Minibinder design against a TlpA family protein disulfide reductase

The target is a TlpA family protein disulfide reductase from a Flavobacteriales bacterium.

Target sequence: MLKTKYEKSISQRKIPNQPPPKKKSSGKNSTYAAGDVAPDIIMNNTAGETLRLSDLKGQIVLIDFWASWCGPCRRENPNLVRAYEKYHSKGFEVFSVSLDSNKDKWIKAIEKDGLAWDNHVCDLQGWRNEASRAYGISSIPHAILVGKDGVIIRTHIRGAALETELEKLFD

Starting binder sequence: MTREEFIEAARRLAREALRAFLRAFRGRRLSREEARRFAREFVGRRASGLPPHKREFMFRFAFMLVYRAAAEQ

Predicted starting complex, target first:
Amino acid sequence: MLKTKYEKSISQRKIPNQPPPKKKSSGKNSTYAAGDVAPDIIMNNTAGETLRLSDLKGQIVLIDFWASWCGPCRRENPNLVRAYEKYHSKGFEVFSVSLDSNKDKWIKAIEKDGLAWDNHVCDLQGWRNEASRAYGISSIPHAILVGKDGVIIRTHIRGAALETELEKLFD
Amino acid sequence: MTREEFIEAARRLAREALRAFLRAFRGRRLSREEARRFAREFVGRRASGLPPHKREFMFRFAFMLVYRAAAEQ
Repeated sequence: MLKTKYEKSISQRKIPNQPPPKKKSSGKNSTYAAGDVAPDIIMNNTAGETLRLSDLKGQIVLIDFWASWCGPCRRENPNLVRAYEKYHSKGFEVFSVSLDSNKDKWIKAIEKDGLAWDNHVCDLQGWRNEASRAYGISSIPHAILVGKDGVIIRTHIRGAALETELEKLFD
Repeated sequence: MTREEFIEAARRLAREALRAFLRAFRGRRLSREEARRFAREFVGRRASGLPPHKREFMFRFAFMLVYRAAAEQ
């Protein structure tokens, strides 16, 4: 029935980010929750190279759904930069999925806000972004903390809550 | 120095690295590893007085800009 389990265990690296099975809950929540395996995200970075979320297994990963035009996202970015600076050397990665539709605005925001990590992806489809749809993301900012094994630790995490979780994991 | 001032300094240094890259390698495609090496050396010569974690942040910022330019050539 579901290719998602198949994709996680035996999928090809070139297979694009597949839509998950029909989500049973939409609207206010993401499709996935703590304890679920995070669906892979396969999407091009700022240089046109394909990145895969699954290549970060072994690290603690924050999946960050944001956009350059999202004021609250921009206000949260300094907290994310602080977390990255403090924990990256200990095995923390950020995987940023942008809901931008304009590449120049996306890249300028990355630079302006100092989002100095490698994992920036965007398919330039705005709210039709395939990863945001696969995850059932209906509002941003929305960040998902994923464990080293690819299992979601927490959804809707930001600010002080993010710092608290990272302290538990790394300190 | 505030976090905002540090990020602005890092952005400035990263743009300097980008300009130096474009002067030295205009029209040449570099591998990701070659771009990383360029950014590491550039930042290492100019930020040696900073704590290691701040040098790493500046390196990653510079690498981000240089790699994008290298891939687009």

All structures and binding outcomes here are computational predictions, and none has been measured.

The first trial makes K54Q/F57M in helix 3 of the starting design, the current lead. K54 forms a salt bridge with the target's E85, and F57 rests against its V81 and A116. There is reason to expect that the pair makes binding much weaker. No reliable pose emerges. Losing a charge pair or an aromatic ring could each be responsible.

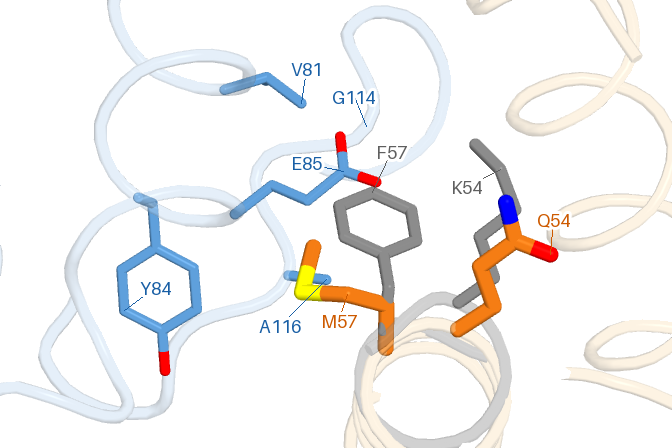
K54Q/F57M near target V81, Y84, E85, G114 and A116, with old side chains gray, new ones orange and target residues blue. Each close-up shows one of several predicted models, with close polar atoms joined by dashes; the text follows the consensus of the predictions, so the two can differ.

The next trial is F6M/A71H. F6, in helix 1, only grazes the target's E85, and A71, in helix 3, only grazes its A47. The likely effect is that binding gets far weaker. The model cannot place the binder with confidence, which such light contacts do not explain. F6 may support the binder's own fold, or histidine may be too bulky at 71.

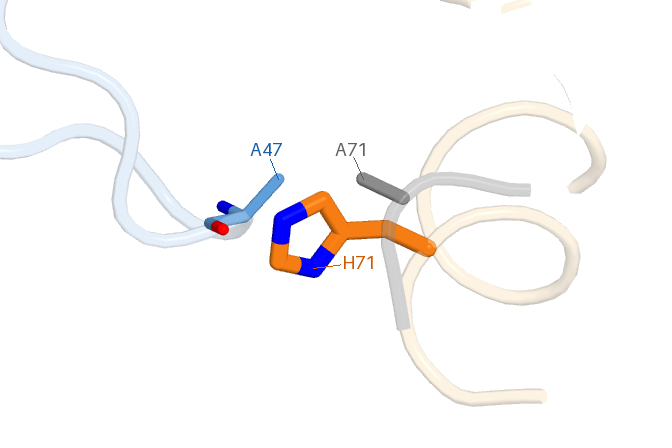
A71H beside target A47.

Consider I7T/M64L. I7, in helix 1, brushes the target's V81, D113 and G114, while M64, in helix 3, packs against its I110 and A116. Predicted affinity is about level with the current lead, which is kept. T7 has the same faint contacts, and L64 leans on the target's H120 instead. F6 and F57 gain packing against the target and R60 loses some, so the changes may cancel out.

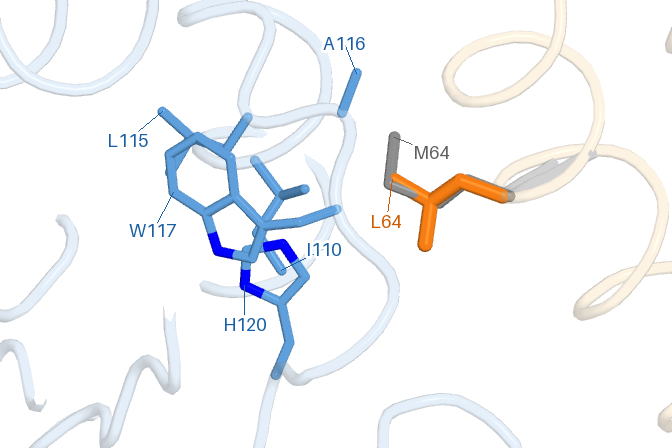
M64L among target I110, L115, A116, W117 and H120.

I7T is then tried alone, at the same light contact with the target's V81, D113 and G114. It seems to leave predicted affinity intact and is not adopted. Threonine skims the same residues, and the binder's R11 gains hydrogen bonds to the target backbone at E111 and K112. Position 7 apparently tolerates a smaller, more polar side chain with the same branching.

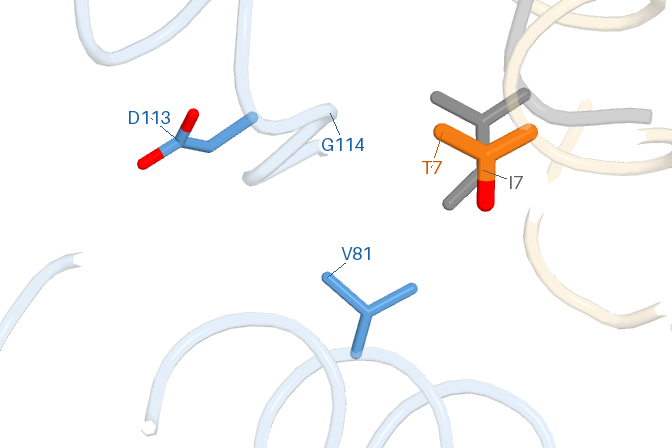
I7T near target V81, D113 and G114.

I7N/R68E pairs another mutation at that peripheral position with a charge reversal in helix 3. R68 lies against the target's T46 and I107 and forms a salt bridge with its E111. Introduced into the current lead, the pair produces a large predicted loss in binding. The pose becomes uncertain. Repulsion between E68 and the target's E111 is plausible, though I7N may contribute.

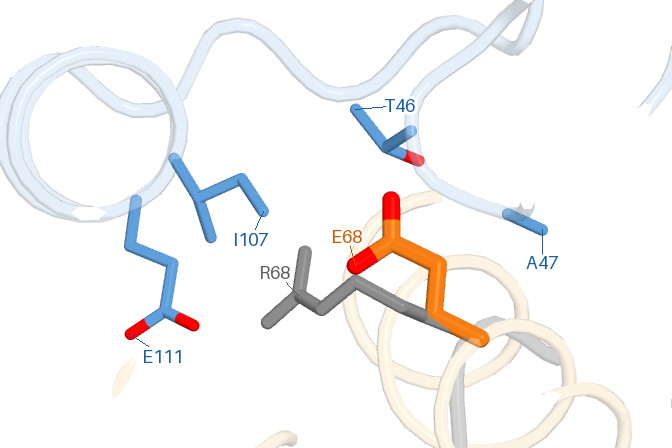
R68E laid onto the earlier design's pose, near target T46, A47, I107 and E111.

R32L/R60A replaces two arginines, in helices 2 and 3, that both form salt bridges with the target's D118. R60 also hydrogen-bonds to the target's Y84 and packs against Y84, H88 and A116. There is reason to expect much weaker binding. No dependable complex is found, perhaps because D118 loses both positive partners and alanine cannot fill the space R60 leaves.

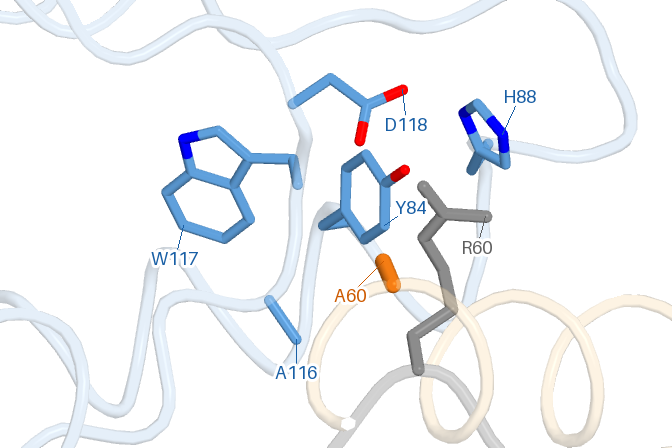
R60A near target Y84, H88, A116, W117 and D118.

I7Q/F61Y changes the lightly engaged I7 together with F61, whose ring in helix 3 sits on the target's E111, G114 and A116. The likely effect is that binding gets weaker. Q7 packs on the target's V81 and hydrogen-bonds to its P78 backbone, and Y61 bonds to its E111 backbone. However, R3 loses its salt bridge to the target's E85, and Y67 its packing on the target's A47. The new bonds may not repay these losses or the cost of shedding water from polar groups.

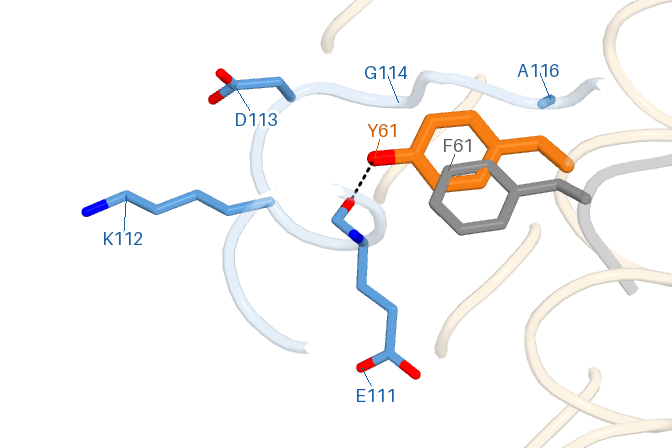
F61Y near target E111, K112, D113, G114 and A116.

Consider F6L/E72P. F6 has marginal contact with the target's E85, as does E72, at the end of helix 3, with its T46 and K103. Relative to the current lead, predicted affinity is sharply lowered. No convincing pose results, and the contacts offer little explanation. Proline may disturb the helix end, or the binder may need F6 internally, which would also fit F6M/A71H.

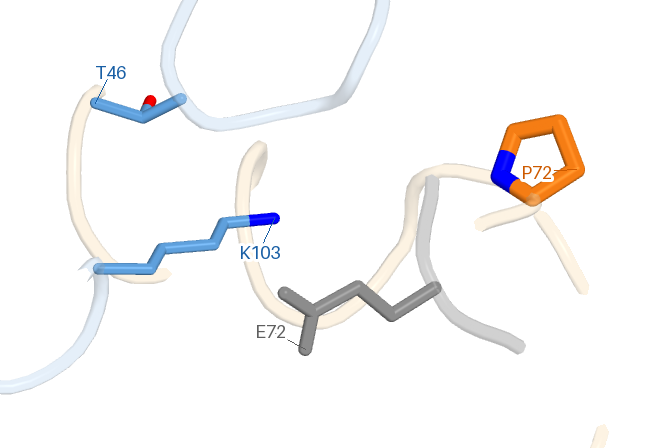
E72P laid onto the earlier design's pose, near target T46 and K103.

R3Q alters helix 1, where R3 forms a salt bridge with the target's E85 but also presses against its positively charged R82. The mutation seems to enhance predicted affinity, and this design becomes the current lead. Q3 packs against the target's P78 and R82 and hydrogen-bonds to both, using the backbone of P78. A neutral amide probably relieves the repulsion, and together with the new bonds this appears to outweigh the lost salt bridge.

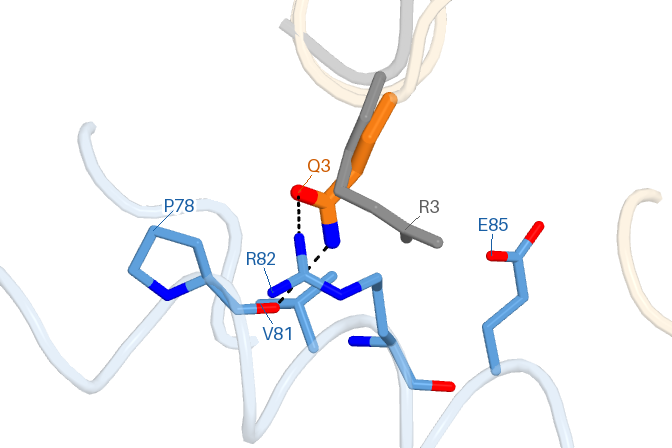
R3Q near target P78, V81, R82 and E85.

R11Q/R15T replaces two more helix 1 arginines. R11 sits near the like charge of the target's K112, and R15 forms a salt bridge with its E111. Introduced into the current lead, the pair produces a predicted loss in binding. Q11 packs on K112 and hydrogen-bonds to the E111 and K112 backbone, but T15 has no lasting contact. Losing the salt bridge may cost more than easing the repulsion gains.

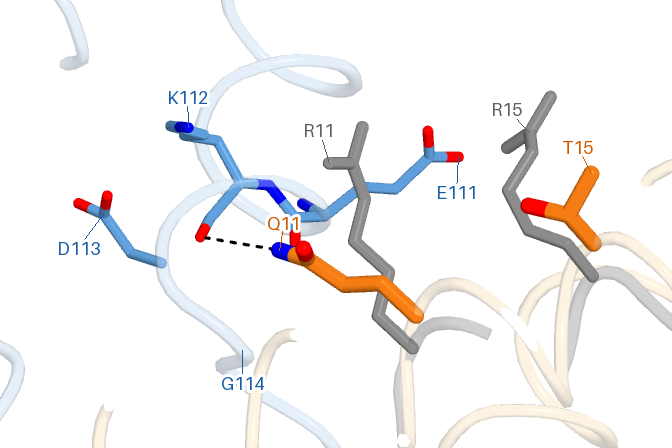
R11Q/R15T near target E111, K112, D113 and G114.

F57K replaces the ring that, in the current lead, covers the target's V81, E85 and A116. There is reason to expect that it makes binding much weaker. The binder has no well-defined placement. Although lysine could in principle pair with E85, this spot probably needs a broad nonpolar side chain, consistent with K54Q/F57M.

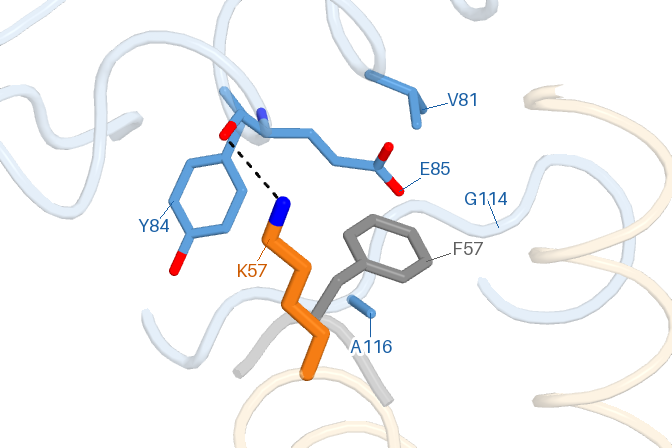
F57K near target V81, Y84, E85, G114 and A116.

F61K makes the same substitution one helical turn along, where the ring meets the target's E111, G114 and A116. The likely effect is that binding gets weaker. The binder adopts a different pose, with K61 touching the target's A116, hydrogen-bonding to its W117 backbone and pairing with its D118. As with Y61, added polar contacts seem a poor substitute for a plain ring lying over the small glycine and alanine.

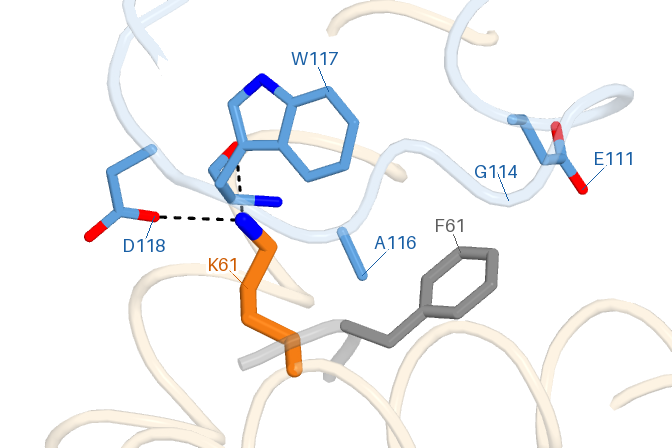
F61K near target E111, G114, A116, W117 and D118.

Consider E56T, at a helix 3 position that just reaches the target's H88. Relative to the current lead, predicted affinity is lowered. T56 makes no consistent target contact, but so small a change hardly explains the result. Threonine's weaker preference for helices may play a part.

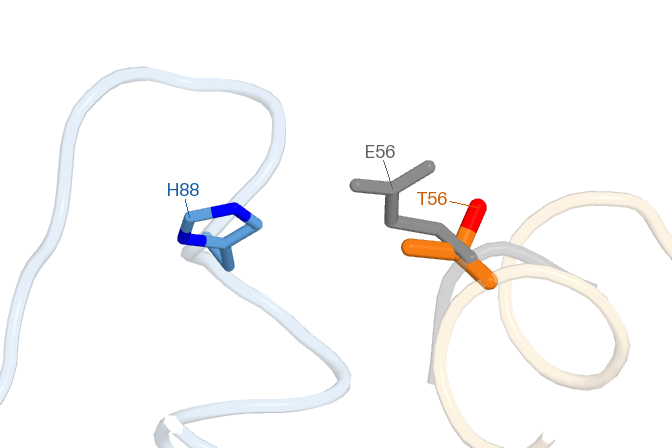
E56T beside target H88.

F57R/Y67R swaps two helix 3 aromatics. F57 covers the target's V81, E85 and A116, while Y67 packs on its A47 and hydrogen-bonds to its E49. The pair seems to diminish predicted affinity greatly. The model finds no trustworthy pose. A charge at 57 may be enough to cause this, as with F57K, so the effect of Y67R is unknown.

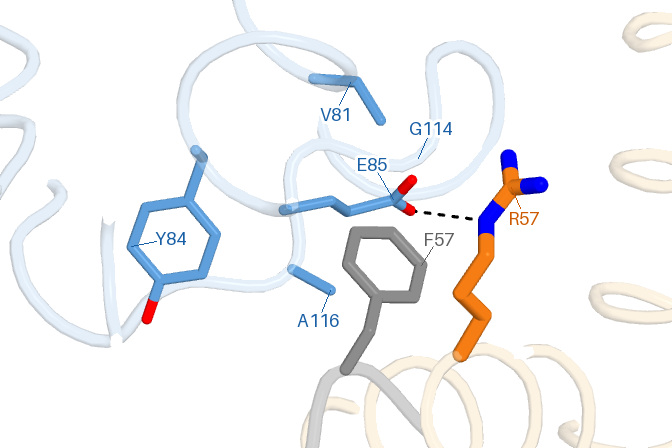
F57R near target V81, Y84, E85, G114 and A116.

L30R/M64L combines a loop position that has no stable target contact with M64, which packs against the target's I110 and A116. Introduced into the current lead, the pair produces a predicted gain in binding and is carried forward. R30 also stays clear of the target, L64 packs on the target's H120, and Y67 adds a hydrogen bond to its N45. R60 loses a hydrogen bond to the target's H88, and R68 its salt bridge to E111. The contacts give no clear reason for the gain. M64L made little difference alongside I7T, but neither mutation here is tested alone, so the credit cannot be assigned.

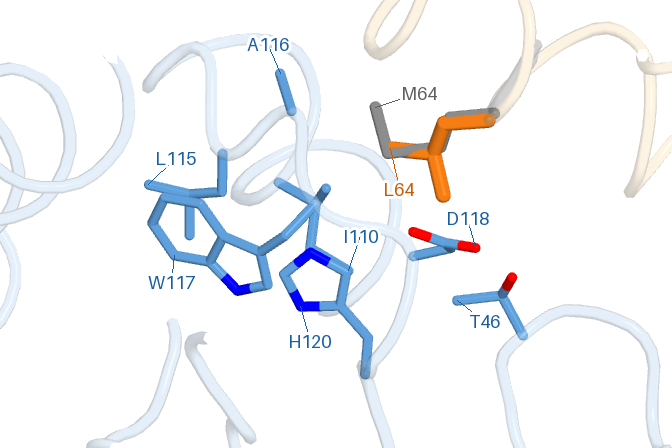
M64L near target T46, I110, L115, A116, W117, D118 and H120.

This design, carrying R3Q/L30R/M64L, is the best overall. It has a confidently modelled interface and is predicted to bind far better than the start.

Final binder sequence: MTQEEFIEAARRLAREALRAFLRAFRGRRRSREEARRFAREFVGRRASGLPPHKREFMFRFAFLLVYRAAAEQ

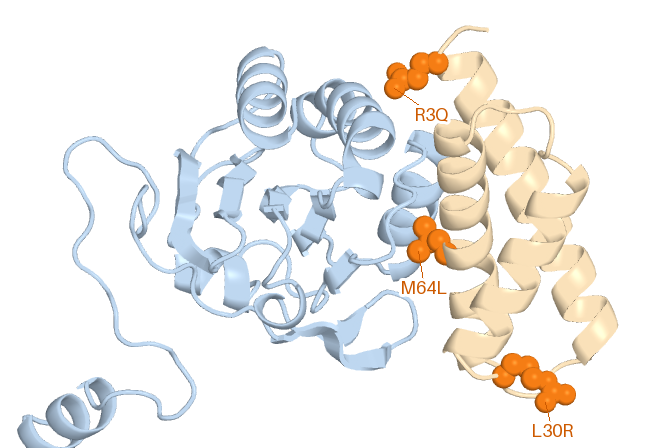
The whole final complex, with the target pale blue, the binder pale orange and side chains that differ from the start as orange spheres.

The predictions favor a binder whose helix 3 lays phenylalanines at 57 and 61 over the target's V81, G114 and A116, with a nonpolar side chain such as leucine at 64 and Y67 reaching the target's N45, A47 and E49. Around this core, they favor positive residues facing the target's acids: K54 at E85, R15 at E111, and R32 and R60 at D118. R68 appears worth keeping against the target's T46 and I107. Evidence for these flanking positions comes only from paired mutations. Beside the target's R82, position 3 does better with neutral glutamine than with arginine.

The predictions argue against lysine at 57 or 61 and threonine at 56. Less directly, they argue against an acid near the target's E111 and against replacing F6 or altering the end of helix 3, even though those last positions scarcely meet the target.